Engineer: The target is an anti-sigma factor antagonist from Gammaproteobacteria, possibly a single domain of it, and the design is a 65-residue minibinder.

Target sequence: MAGTETLNLPNRFDYSHHRKFDESYASLLSDETCKEIILDFSRVEYIDSAAIGMIVLLQKKCTNLQKIAKIKGAYGATVDILDMAHMQKLFEFI

Starting design: HEKIKRKIFKKKVSIAFTTLDILEILEKINKKIGSKEIEEMINSAKLNMFEALHKLSKITEILLP

Predicted structure:
């Protein structure tokens, strides 16, 4: 699929990952050929509200640039956290 | 208690959504002005909000293990 890039999230996805997360997607936002960004939660065992804010910020930037943000691979408690935060309203889950 | 933890989490998520919505509005206004100083203030507010949420999570983990 043309223009799809995947970002692999760490085992502990919280504010301490903020700089690396921002750096991981910066070039994708400026790349006009990148139409889709997938956040891969398959390694994630812990996520906090700061990290929820970080992915909301990414989704807002994607929308402003007419790109689509998706989530895949969430499991266990992370699924419940994402659901409680209403992330299904902002992201397609694949 | 899990009920209290869930209530606090939902409020923290609400803080994140509301703050980012306000900052997006301010960013759009500043786009016409182009002030680097205001851009830096907006970025600082964003980071401060994330840090506050992180600290609230640590307090919650200590008080509600």
């Amino acid at each position: 699929m043309a223009g799809t890039e995947t970002l692999n999230l760490p085992n502990r996805f919280d504010y301490s990952h903020h700089r690396k997360f921002d750096e991981s997607y910066a070039s994708l936002l400026s790349d006009e050929t990148c139409k889709e960004i997938i956040l891969d939660f398959s390694r994630v065992e812990y996520i906090d509200s700061a990290a929820i804010g970080m992915i909301v910020l990414l989704q807002k930037k994607c929308t402003n640039l007419q790109k689509i943000a998706k989530i895949k691979g969430a499991y266990g408690a992370t699924v419940d956290i994402l659901d409680m935060a209403h992330m299904q309203k902002l992201f397609e889950f694949i | 208690h899990e009920k209290i933890k869930r209530k606090i989490f939902k409020k923290k998520v609400s803080i994140a959504f509301t703050t980012l919505d306000i900052l997006e509005i301010l960013e759009k206004i500043n786009k016409k002005i182009g002030s680097k100083e205001i851009e830096e203030m907006i970025n600082s507010a964003k980071l401060n909000m994330f840090e506050a949420l992180h600290k609230l999570s640590k307090i919650t983990e200590i008080l509600l293990p």

How does the binder sit?

Analyst: All structures and binding effects here are computed estimates, untested by experiment. The binder lays two helices against a mostly helical surface. On helix 1, Phe9, Val13, Phe17 and Leu20 cover a hydrophobic patch that includes the target's Ile52, Val56, Ile81 and Met84, while Asp21 and Glu24 pair with target Lys60. Helix 2 uses Lys46, Phe50, Glu51, Leu53 and His54 to meet the target's Tyr15 and its helical stretch from Ala50 to Leu57. Each variant is compared with the parent, the best design up to that point.

Engineer: What does p.Phe50Pro do in the binder's helix 2?

Analyst: It ranks far worse. Phe50 lies against the target's Tyr15, Gly53, Met54 and Leu57, whereas the proline variant has no reliably modeled placement. Proline removes most of the side chain and lacks the amide hydrogen a helix needs, so it probably harms both packing and backbone.

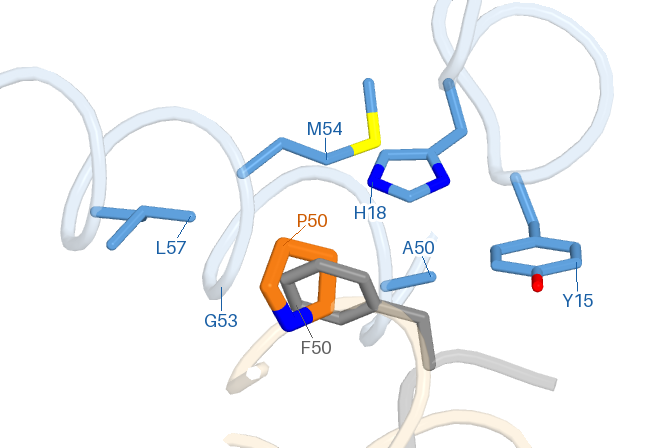
The p.Phe50Pro site, with the old side chain gray, the new one orange, and target Tyr15, His18, Ala50, Gly53, Met54 and Leu57 blue. Only one of the repeated predictions is pictured each time, with dashes for its possible hydrogen bonds; a bond that most other predictions lack is treated as absent in the text.

Engineer: And p.His54Ile, one turn along?

Analyst: Predicted binding is greatly reduced. Isoleucine touches target Tyr15 as histidine does, but the binder's Glu51 loses that tyrosine and its Phe50 loses target Leu57. A branched side chain replacing a flat, polar ring may shift the helix, though these losses alone may not explain so large a drop.

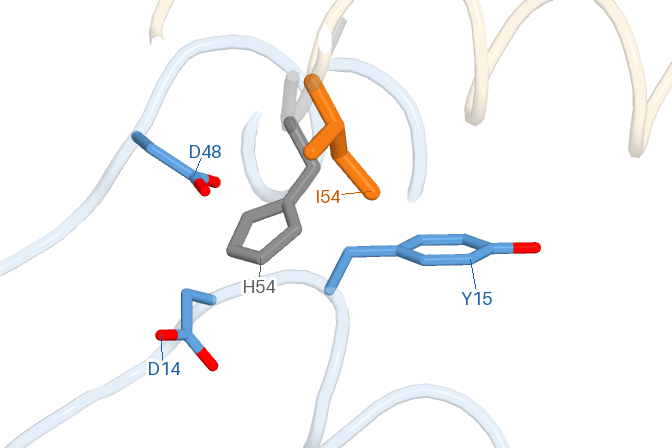
The p.His54Ile substitution beside target Asp14, Tyr15 and Asp48.

Engineer: How does p.Phe9Leu fare in helix 1?

Analyst: It is predicted to bind more weakly. The ring spans target Ser49, Ile81, Met84 and Ala85, while leucine reaches only Ile81 and Met84. Leucine is still hydrophobic, but seems too small to cover this patch.

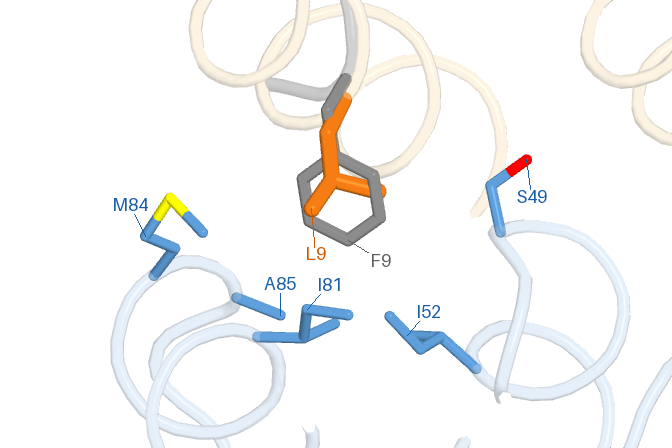
The p.Phe9Leu site with target Ser49, Ile52, Ile81, Met84 and Ala85.

Engineer: What about p.Lys46Arg in helix 2?

Analyst: Predicted binding is improved, and this variant becomes the parent. Both side chains are positive and both rest against target Leu57, so the contacts don't explain the gain. Arginine's broad, flat tip may offer a better packing surface.

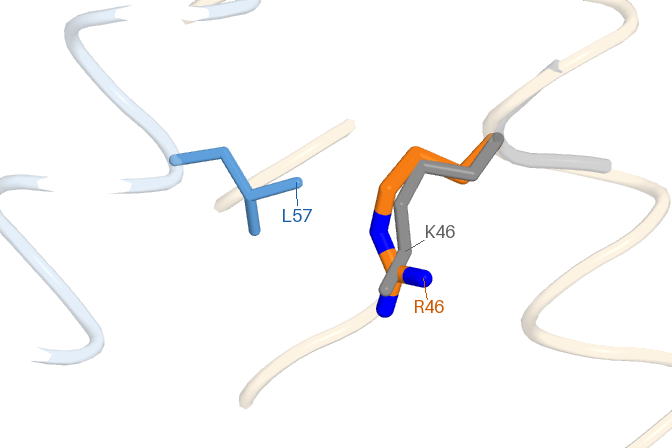
The p.Lys46Arg substitution next to target Leu57.

Engineer: What comes of p.Leu53Ser on the same helix?

Analyst: The variant is predicted to bind much more weakly. Serine keeps leucine's contact with target Ala50 and adds a hydrogen bond to target Ser49. That bond apparently cannot repay the lost hydrophobic bulk, perhaps because a hydroxyl can bond just as well to water.

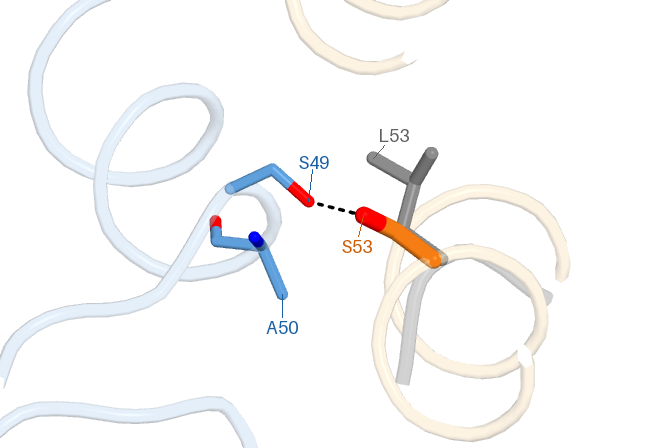
The p.Leu53Ser site with target Ser49 and Ala50.

Engineer: And p.Glu24His in helix 1?

Analyst: It ranks worse. Glutamate forms a salt bridge with target Lys60 and a hydrogen bond with target Asn64, while histidine finds no lasting partner. Being shorter and mostly neutral, it probably lacks the reach and charge this polar spot favors.

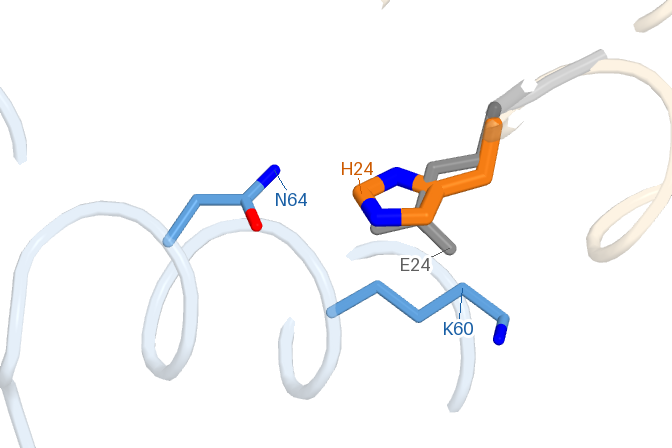
The p.Glu24His substitution with target Lys60 and Asn64.

Engineer: What happens with p.Lys12Glu, a charge reversal in helix 1?

Analyst: This variant is predicted to bind more tightly. Lysine simply leans on target Ser49, whereas glutamate keeps that contact and adds a hydrogen bond to it. A carboxylate is a good acceptor for serine, which plausibly explains the gain, though easing repulsion in this lysine-rich helix could contribute. The parent now carries both Glu12 and Arg46.

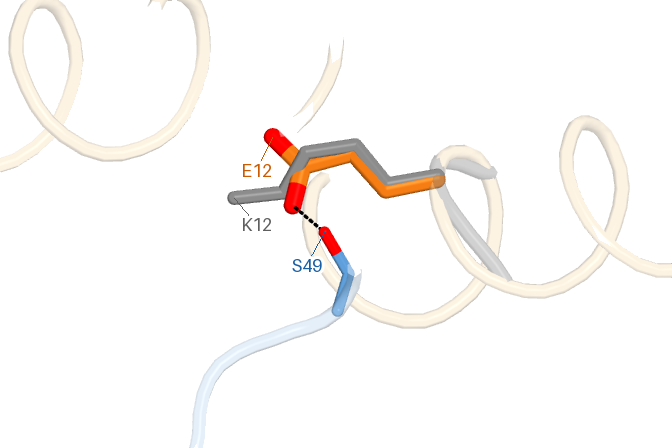
The p.Lys12Glu substitution beside target Ser49.

Engineer: How about p.Glu61Asp, near the end of helix 2?

Analyst: Predicted binding is essentially unchanged, so Glu61 stays. In the parent it hydrogen-bonds to Tyr46 on a target loop, and aspartate does the same. The shorter acid apparently reaches well enough.

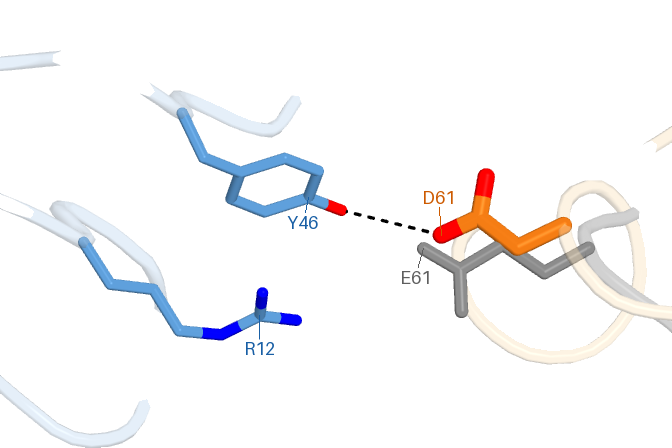
The p.Glu61Asp site with target Arg12 and Tyr46.

Engineer: What does p.Leu53Phe do?

Analyst: Predicted binding is reduced. The ring touches target Ser49 as well as Ala50, but contacts also change on helix 1: target Ile52 meets binder Phe9 instead of Val13, and binder Leu20 loses target Leu57. The extra bulk may disturb how the binder sits. Taken with the serine result, this suggests that position 53 favors a medium-sized hydrophobic residue.

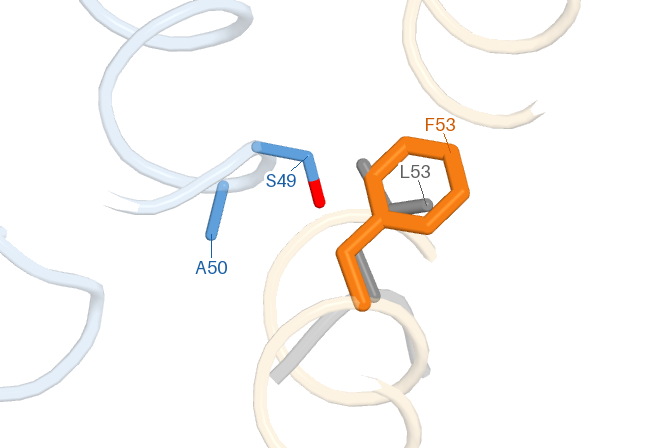
The p.Leu53Phe substitution beside target Ser49 and Ala50.

Engineer: And p.Phe17Tyr in helix 1?

Analyst: It ranks about level with the parent and is not carried forward. Tyrosine keeps phenylalanine's contacts with target Val56 and Leu90, gives up Met87, and hydrogen-bonds to the backbone of target Ala85. Binder Phe9 meanwhile loses that alanine, so the gain and losses may cancel.

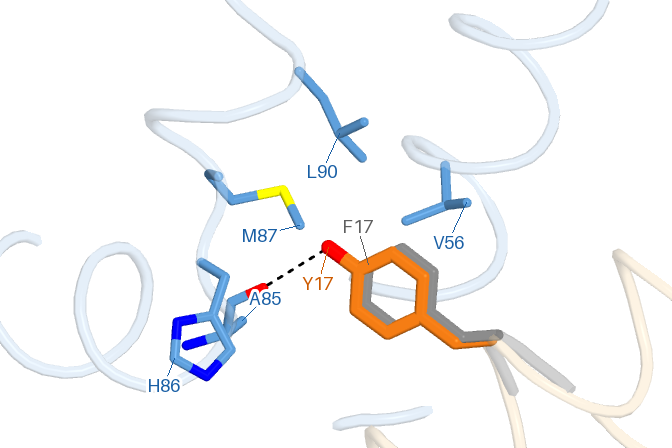
The p.Phe17Tyr site among target Val56, Ala85, His86, Met87 and Leu90.

Engineer: How does p.Phe50Leu compare?

Analyst: Predicted binding is about the same, and the parent stands. Leucine retains target Tyr15, Gly53 and Met54, trading Leu57 for Ala50. Unlike proline it suits a helix, and it seems to cover this surface adequately without an aromatic ring.

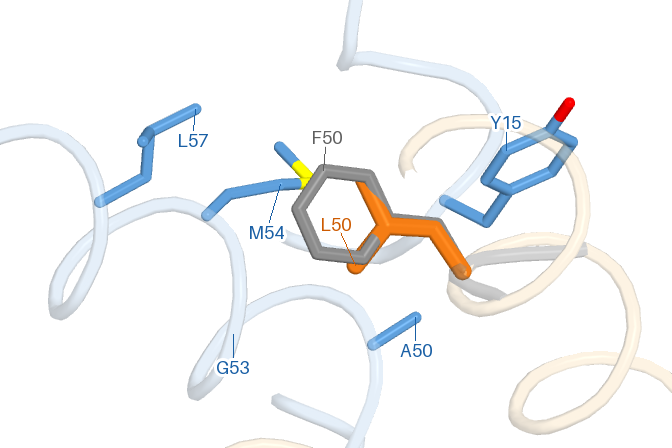
The p.Phe50Leu site with target Tyr15, Ala50, Gly53, Met54 and Leu57.

Engineer: What about p.Phe17Leu?

Analyst: The ranking hardly moves, so Phe17 remains. Leucine holds on to target Val56 but loses Met87 and Leu90, and binder Phe9 loses target Ala85. The contacts don't explain why this costs so little; those particular ones may simply contribute little.

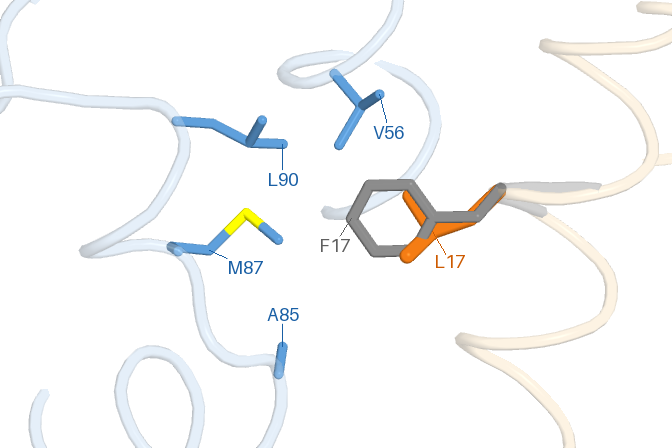
The p.Phe17Leu substitution with target Val56, Ala85, Met87 and Leu90.

Engineer: What is the effect of p.Phe50Tyr?

Analyst: It is predicted to bind about as tightly as the parent, which is kept. The ring still meets target Tyr15, Gly53 and Met54, though no longer Leu57, and binder Phe9 parts from target Ala85. Phenylalanine, leucine and tyrosine all share those first three contacts, which suggests they are the important ones here.

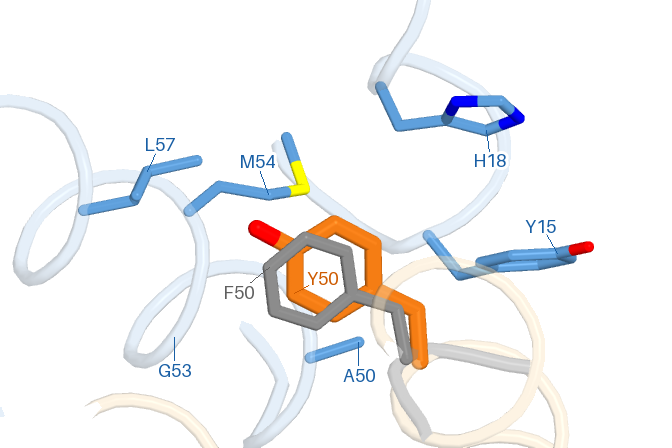
The p.Phe50Tyr site among target Tyr15, His18, Ala50, Gly53, Met54 and Leu57.

Engineer: And p.Glu61Trp?

Analyst: There is no clear change in predicted binding, and the substitution is not adopted. Tryptophan loses the hydrogen bond to target Tyr46 and only grazes that residue. Since glutamate, aspartate and tryptophan rank alike, this position probably adds little to the interface.

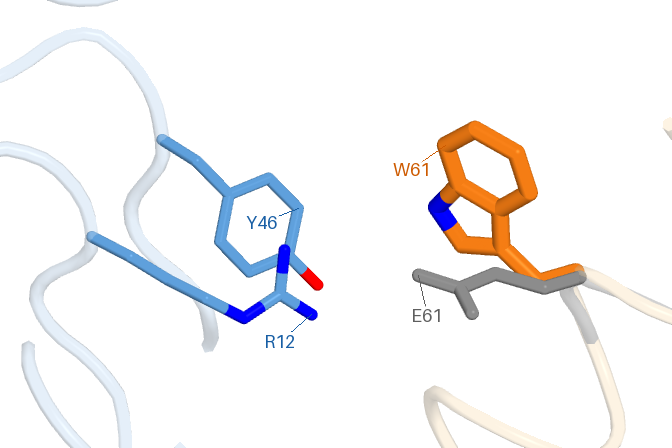
The p.Glu61Trp substitution with target Arg12 and Tyr46.

Engineer: How does p.Ala16Lys fare in helix 1?

Analyst: Predicted binding is sharply reduced. Alanine just brushes target Gly53, and with lysine the binder cannot be placed with confidence. Glycine lets helices approach closely, so there is likely no room for a long, charged side chain. A residue with little contact can still matter by being small.

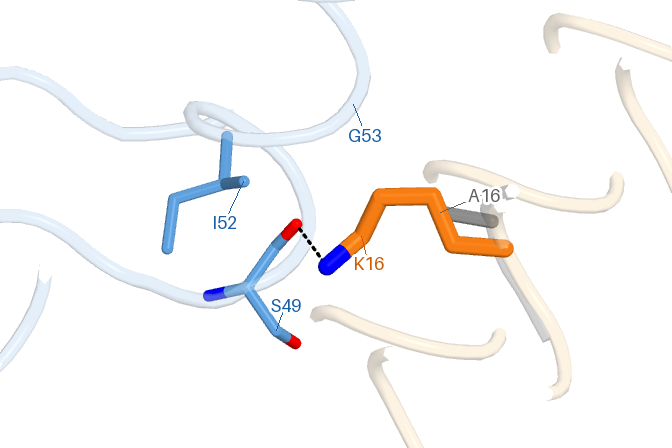
The p.Ala16Lys site with target Ser49, Ile52 and Gly53.

Engineer: What does p.Glu51Asp do in helix 2?

Analyst: It ranks much the same, leaving the parent in place. Either acid lies against target Tyr15, so shortening the side chain while keeping its charge seems to matter little.

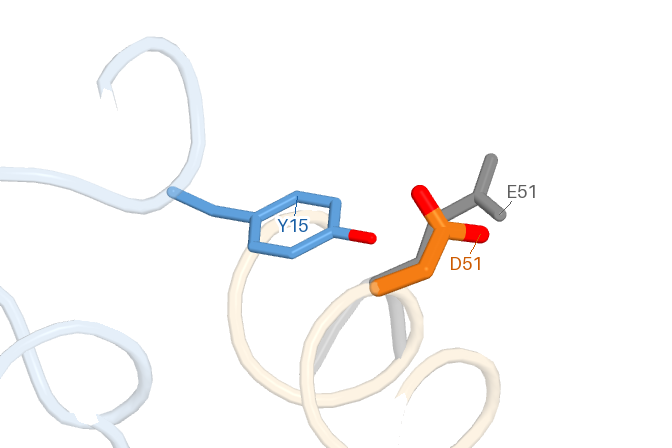
The p.Glu51Asp substitution next to target Tyr15.

Engineer: Which design is best overall?

Analyst: The one carrying p.Lys12Glu/p.Lys46Arg. It ranks far better than the start, and its interface is modeled with confidence. Besides the bond from Glu12 to target Ser49, it gains two links at unchanged binder positions: a salt bridge from Arg6 to target Asp80, and the hydrogen bond from Glu61 to target Tyr46.

Final design: HEKIKRKIFKKEVSIAFTTLDILEILEKINKKIGSKEIEEMINSARLNMFEALHKLSKITEILLP

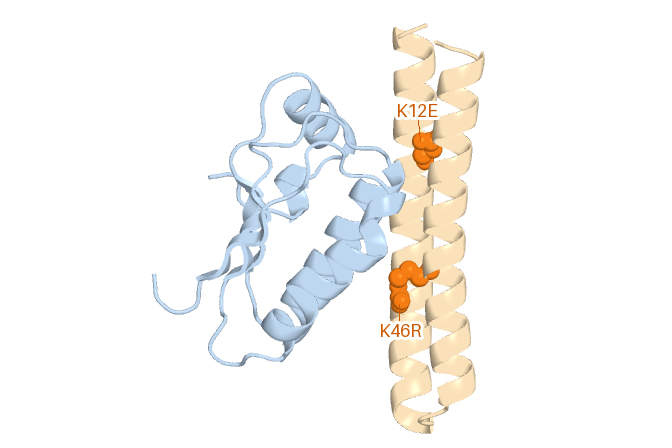
The whole final complex, with the target pale blue, the binder pale orange, and the side chains from p.Lys12Glu/p.Lys46Arg as orange spheres.

Engineer: So what does this target want from a binder?

Analyst: The predictions favor a closely fitted hydrophobic center with polar partners around it. In the center, that means phenylalanine at binder position 9 over target Ile81 and Met84, leucine at 53 against target Ala50, and probably a small residue at 16 opposite target Gly53. Positions 17 and 50 are more forgiving, each accepting phenylalanine, leucine or tyrosine. Around them, the preferred residues are glutamate at 12 for target Ser49, glutamate at 24 for target Lys60 and Asn64, arginine at 46 by target Leu57, and histidine at 54 by target Tyr15. Position 51 takes either acid, and 61 tolerates even tryptophan.

The predictions argue against proline at 50, lysine at 16, isoleucine at 54 and serine at 53 most strongly, and also against enlarging 53 to phenylalanine, shrinking 9 to leucine, or exchanging the acid at 24 for histidine.